Client: The target is a response regulator receiver domain protein from Lunatimonas: MKSTFSTLIVDDDKLALHYIMRRAKETLIPGDFHVAENGKEAIDKLEDLSDDTDQVLVLLDLNMPVMTGWDFLDLLTGKPYKEKTLVVIVTSSTSQIDKDRSKKYKEVIGYIEKPLATETLREVLYLFDNNLIVTKPD

The starting nanobody, numbered sequentially along its chain, is: QVQLVESGGGLVQPGGSLRLSCAASRSSISTYIVGWYRQAPGKERESVASHFVYLPNRYADSVKGRFTISRDNAKNTVYLQMNSLKPEDTAVYYCTTYDPVTRRDSWGQGTQVTVSS

A model of the two together, with the target as the first chain:
Amino acid sequence: MKSTFSTLIVDDDKLALHYIMRRAKETLIPGDFHVAENGKEAIDKLEDLSDDTDQVLVLLDLNMPVMTGWDFLDLLTGKPYKEKTLVVIVTSSTSQIDKDRSKKYKEVIGYIEKPLATETLREVLYLFDNNLIVTKPD
Amino acid sequence: QVQLVESGGGLVQPGGSLRLSCAASRSSISTYIVGWYRQAPGKERESVASHFVYLPNRYADSVKGRFTISRDNAKNTVYLQMNSLKPEDTAVYYCTTYDPVTRRDSWGQGTQVTVSS
């Protein structure tokens, strides 16, 4: 049976995409991994993934050209697939203002400062295990 | 194969306080996510508090500001300080650990907390 879970990594820096992908795979998240280099590509891919999967995890950078991570989150708020989407922000910002702003989005389940540590992501995923990851035995 | 033993439960009046303890043995819990769940009669088991290694602690909305989870890695022990207790806090409380690498959990046998006049 195909996985009902997919992961989308969004970052305009190709080296960051590679690094984050490696860290995320170390957590043994089931399902396929996808990348997007900007918010527009991310929204398009998320819409396609939402048709094919029960849940999508988005690892989202905030600071991107053209369409920021905040712009992505604002667009997601108006989409029907918002309810099957969970977001972990992965960003260089240590700002409490950004952390507080992120709490206003229901789909945001974590805020991780770069560099992404596998151990920190594991704890974020545990917190929402019942909502996201199909790791429970049938 | 962590072994967990809870203590500190009992009968208390509304507004009172209790401190639950959970002694872990057979393995160190220093890298584990640890926490407390509770199950009231006729209800589903629910998370009360979680203590993380890298993230801030998390509490159920119904206990925020009243309960505090802590751990002492040197004693391999987890605590739940329960203040301003209400009748709706009546439940069996379970200590839990979760190894985020193996995705395995361990549970104690539970300790009864009863808040009643």

Consultant: Every structure and effect on binding here is a computational prediction, not a measurement.

Client: If the first trial's substitution, F to I at position 52, were adopted, would it be worth keeping?

Consultant: No, predicted binding declines sharply. In the starting design, this CDR2 phenylalanine rests against target E123, Y126 and L127. With isoleucine, the nanobody has no reliable pose, which suggests this helical surface needs the broad, flat ring.

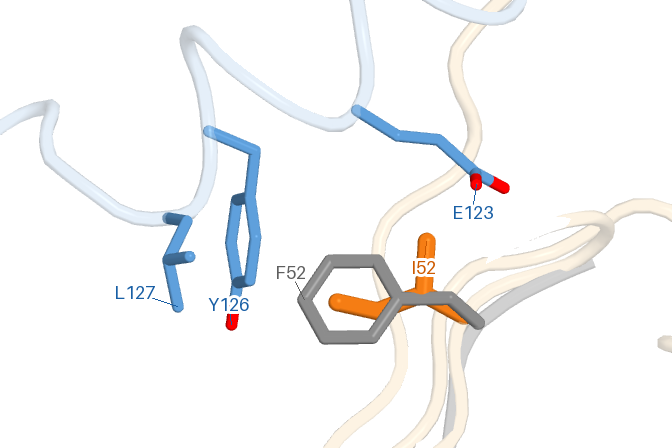
F to I at position 52 near target E123, Y126 and L127, overlaid on the earlier pose, with the old side chain gray, the new orange and the target blue. Here and below, any dashes link polar atoms that lie close in one sampled model; only those that persist from model to model count as bonds in the text.

Client: Does V to K at position 53 represent an improvement?

Consultant: No, a large predicted regression. Binder V53 hydrogen-bonds to target E123 through its backbone, and the lysine variant finds no convincing placement. A long, charged side chain may disturb this loop, even beside an acidic partner.

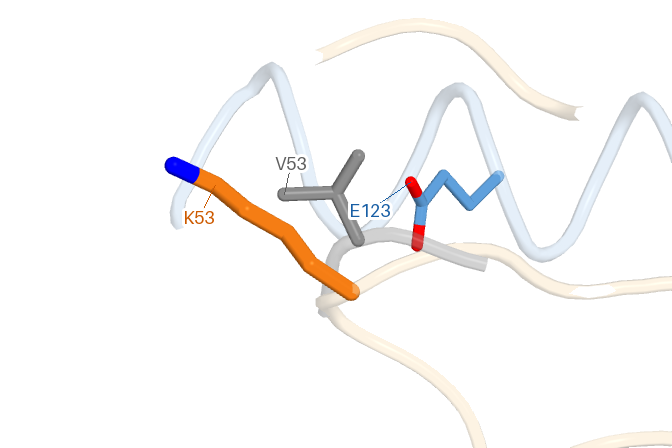
V to K at position 53 near target E123, overlaid on the earlier pose.

Client: Does S to V at position 50 show enhanced affinity over the starting design?

Consultant: Yes, predicted affinity is enhanced. The serine has no stable target contact, while valine grazes target Y126. The pose shifts, bringing binder L55 against target I112 and letting binder R58 hydrogen-bond to the backbone of target I109. The benefit may come largely from this repositioning. V50 is carried forward.

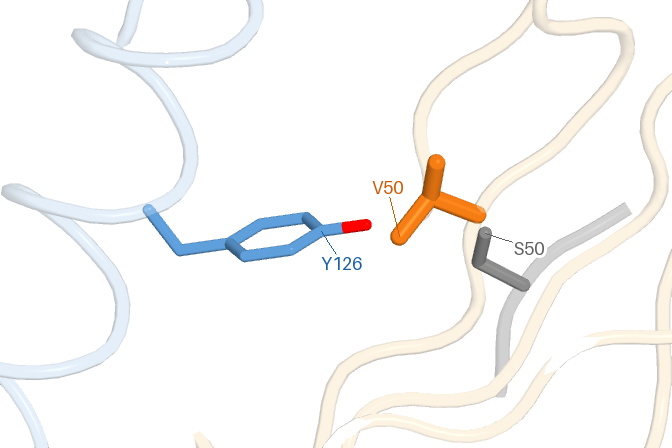
S to V at position 50, with target Y126.

Client: Would Y to T at position 98, in CDR3, be worth keeping?

Consultant: Yes, predicted binding improves. Both residues lean on target Y126, but with threonine, binder R103 gains a salt bridge to target D129. The smaller side chain perhaps gives the loop room to settle. T98 joins V50 in the best design so far.

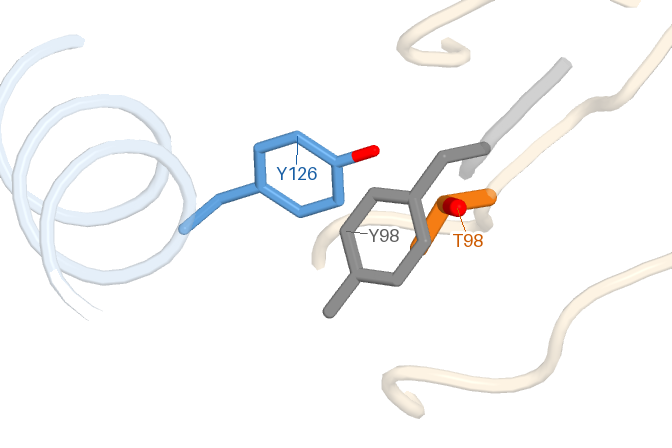
Y to T at position 98, with target Y126.

Client: Is L to W at position 55 an improvement?

Consultant: No, the predictions show a large regression. The leucine nestles against target I112, E123 and V124, and its backbone hydrogen-bonds to E123. Tryptophan leaves the pose uncertain, plausibly because it is too bulky for that space.

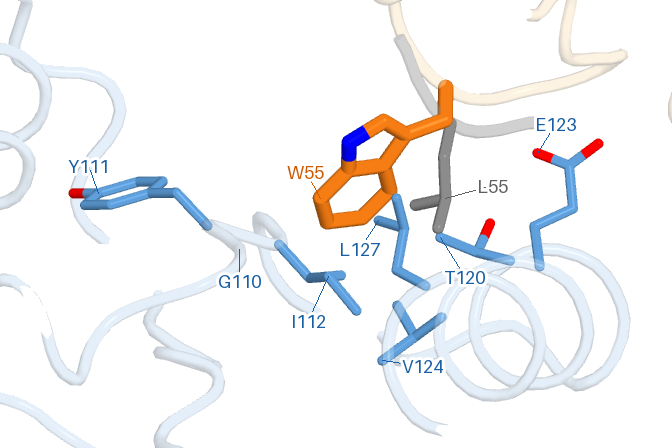
L to W at position 55, with target G110, Y111, I112, T120, E123, V124 and L127.

Client: Does L to D at position 55 enhance affinity over the best design so far?

Consultant: No, expected affinity is greatly diminished. No dependable pose replaces the leucine's contacts. Aspartate would put a negative charge beside both hydrophobic residues and target E123, probably a poor match for either.

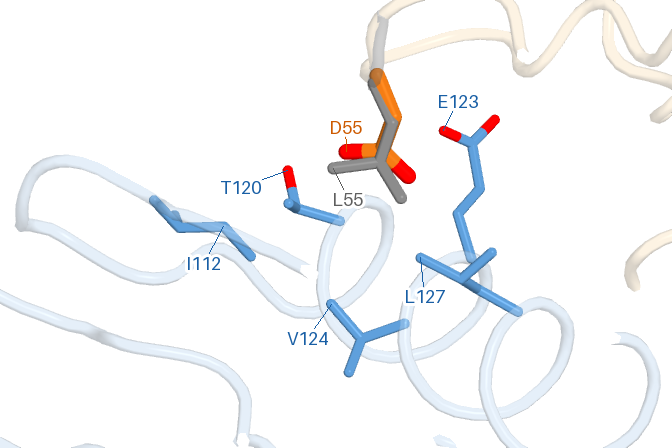
L to D at position 55 near target I112, T120, E123, V124 and L127, overlaid on the earlier pose.

Client: If V to T at position 53 were adopted, would it help?

Consultant: Not especially; computed binding barely changes. Threonine preserves the backbone hydrogen bond to target E123. It is shaped much like valine, so compactness seems to matter more here than hydrophobicity. V53 stays.

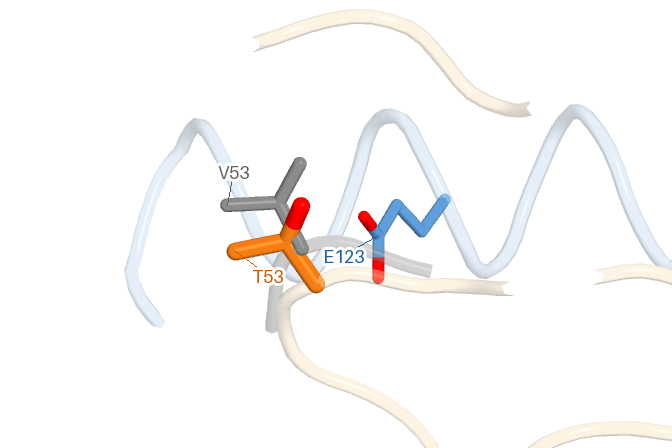
V to T at position 53, with target E123.

Client: Does F to Y at position 52 represent an improvement?

Consultant: No, a predicted regression. The ring still meets target E123, Y126 and L127, but binder P100 loses touch with target R122. The added hydroxyl may nudge the fit, though the contacts don't show how.

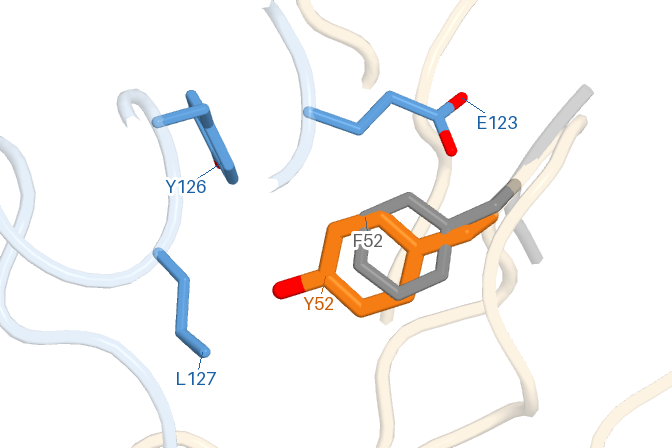
F to Y at position 52, with target E123, Y126 and L127.

Client: Does I to V at position 33, in CDR1, enhance affinity?

Consultant: No, modelled affinity is much diminished. Isoleucine reaches target E123 and Y126, whereas the shorter valine reaches only Y126, and binder P100 parts from target R122. Binder R58 gains contact with target I109, and binder T98 a hydrogen bond to Y126, but these apparently cannot make up for the lost packing.

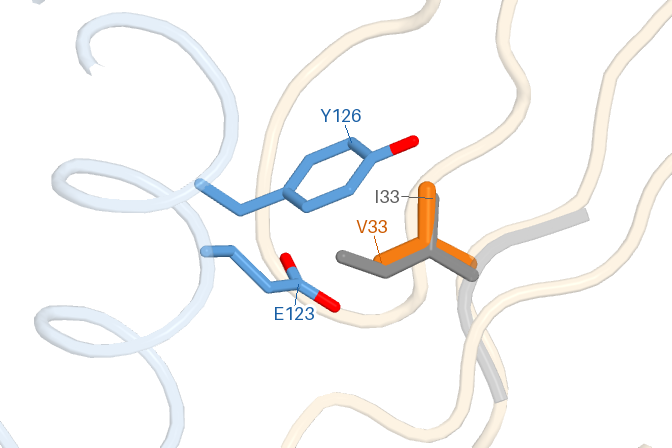
I to V at position 33, with target E123 and Y126.

Client: Would L to V at position 55 be worth keeping?

Consultant: No, predicted binding declines. Valine retains the packing and backbone hydrogen bond with target E123 but loses I112 and V124, while binder P100 leaves target R122. It has leucine's chemistry but seemingly too little reach.

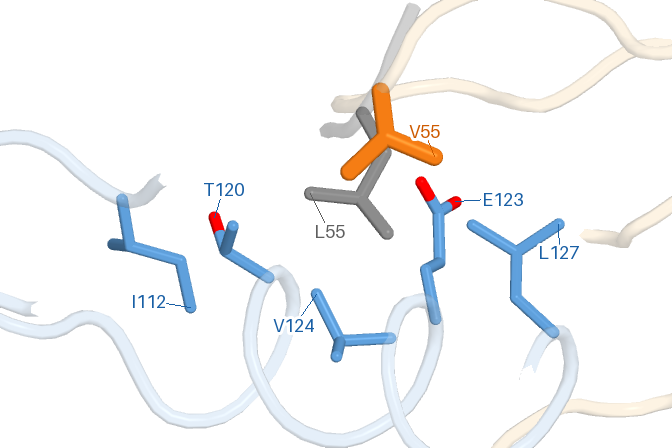
L to V at position 55, with target I112, T120, E123, V124 and L127.

Client: Is L to K at position 55 an improvement?

Consultant: No, a large computed regression, with no trustworthy pose. Lysine has the length, but probably brings its charge into the hydrophobic spot that leucine fills beside target I112 and V124.

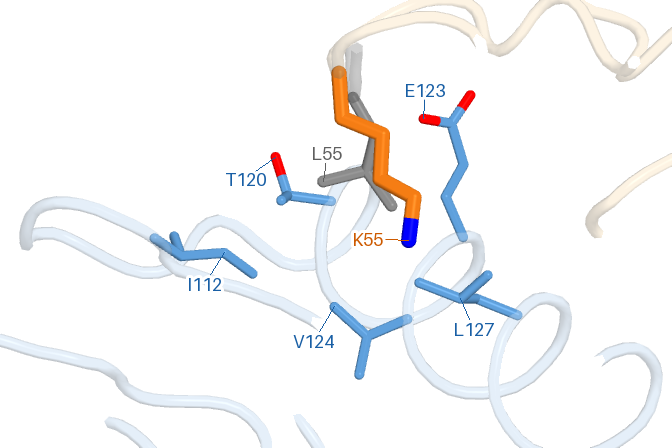
L to K at position 55 near target I112, T120, E123, V124 and L127, overlaid on the earlier pose.

Client: Does Y to N at position 54 show enhanced affinity?

Consultant: No, predicted affinity is greatly diminished. The tyrosine lies across target E119, T120 and E123, with a backbone hydrogen bond to E123. Asparagine gives no well-defined pose. Its backbone could make the same bond, so the missing ring is the likely cause.

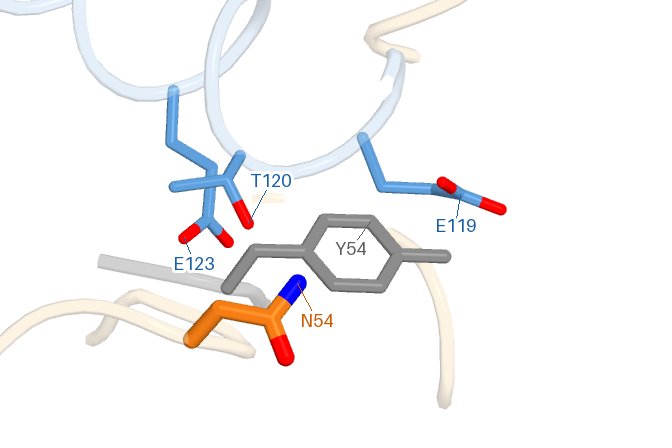
Y to N at position 54, with target E119, T120 and E123.

Client: If P to Y at position 56 were adopted, would it be worth keeping?

Consultant: Yes, modelled binding improves. Proline has no lasting target contact. Tyrosine packs against target K103, V108, I109, G110 and Y111, hydrogen-bonds to S102, and pairs backbone to backbone with I109. The gain plausibly reflects both the large ring and a backbone NH, which proline lacks.

The pose also shifts. Binder V50 settles on target Y126, binder L55 trades target I112 for I109, and binder R58 moves its hydrogen bond from the backbone of target I109 to that of L132. Binder R103 loses a contact with target I29. Y56 joins V50 and T98.

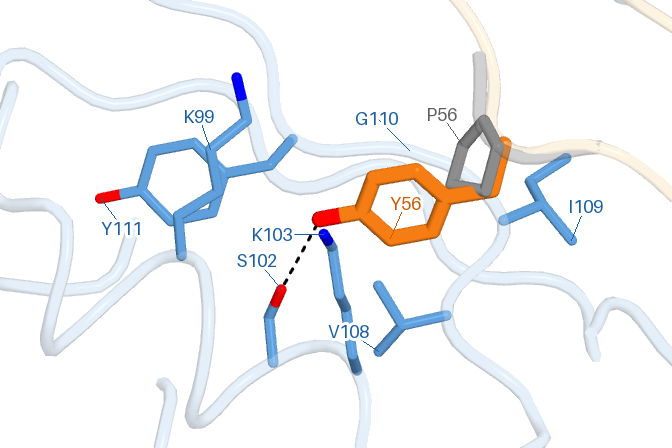
P to Y at position 56 near target K99, S102, K103 and V108 to Y111, with the old binder overlaid on the new pose.

Client: Does V to I at position 101 represent an improvement?

Consultant: No; predicted binding is neither better nor worse. Either CDR3 side chain rests on target R122, and the extra carbon finds no new partner. V101 stays.

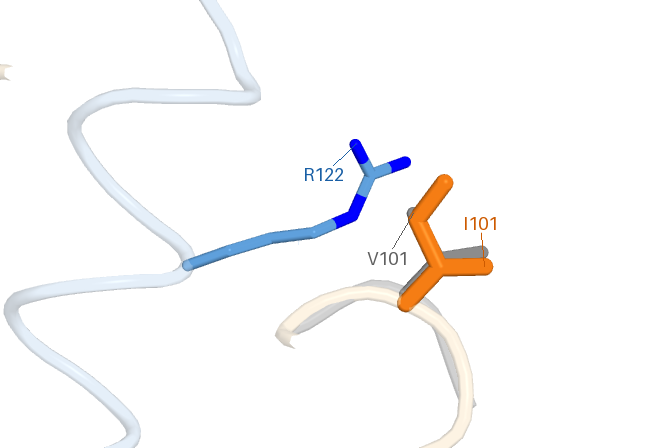
V to I at position 101, with target R122.

Client: Does V to R at position 53 enhance affinity over the best design so far?

Consultant: No, expected affinity is much diminished. Arginine keeps the backbone hydrogen bond to target E123 and adds a salt bridge to it, but the pose shifts. Binder V50 and F52 lose target Y126, which binder R103 now touches, and binder L55 loses its backbone bond to E123. The salt bridge appears to cost more than it brings.

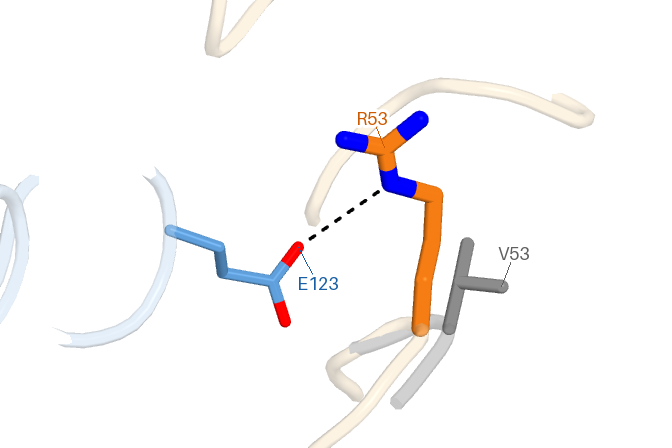
V to R at position 53, with target E123.

Client: Would F to L at position 52 be worth keeping?

Consultant: No, computed binding declines steeply. Leucine holds target E123 and L127 but loses Y126, as does binder V50, although binder L55 picks up target V88. Together with the isoleucine result, this suggests that hydrophobicity alone cannot replace the ring.

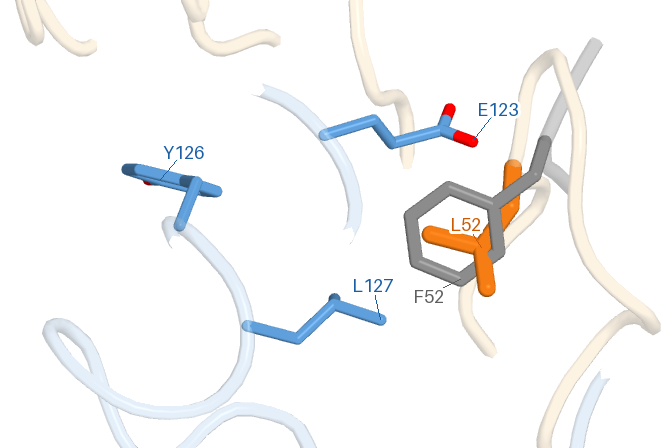
F to L at position 52, with target E123, Y126 and L127.

Client: Is N to W at position 57 an improvement?

Consultant: No, a large predicted regression. Neither residue makes a persistent contact with the target, so the contacts don't explain the drop. An effect on the shape of CDR2 is possible.

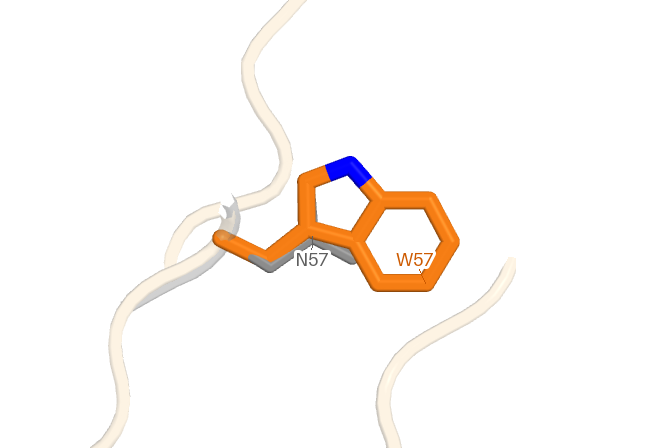
N to W at position 57, with no target residue close enough to draw.

Client: Which design is best overall, and what does this target want from a binder?

Consultant: The best carries V50, Y56 and T98. It is predicted to bind far better than the starting design, with a confidently modelled interface. Its sequence is: QVQLVESGGGLVQPGGSLRLSCAASRSSISTYIVGWYRQAPGKERESVAVHFVYLYNRYADSVKGRFTISRDNAKNTVYLQMNSLKPEDTAVYYCTTTDPVTRRDSWGQGTQVTVSS

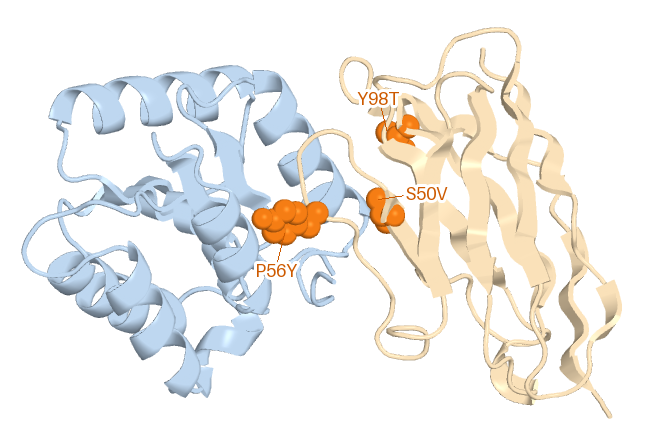
The final complex, with the target pale blue, the binder pale orange and side chains that differ from the start as orange spheres.

Consultant: The predictions favor an interface carried by CDR2, whose backbone at positions 53 to 55 hydrogen-bonds to target E123. Around that anchor, they favor phenylalanine at binder position 52 and isoleucine at 33 against target E123 and Y126, a compact valine or threonine at 53, tyrosine at 54 across target E119 and T120, and leucine at 55 against target I109 and V124. Tyrosine at binder position 56 extends the interface to target S102, K103 and V108 through Y111. Binder V50 and T98 suit target Y126, valine or isoleucine at 101 suits target R122, and binder R103 pairs with target D129.

The predictions argue against replacing the rings at binder positions 52 and 54, shortening 33 or 55, placing long positive side chains at 53, putting charge or extra bulk at 55, or introducing tryptophan at 57. A new salt bridge is not expected to help if it displaces the surrounding packing and backbone hydrogen bonds.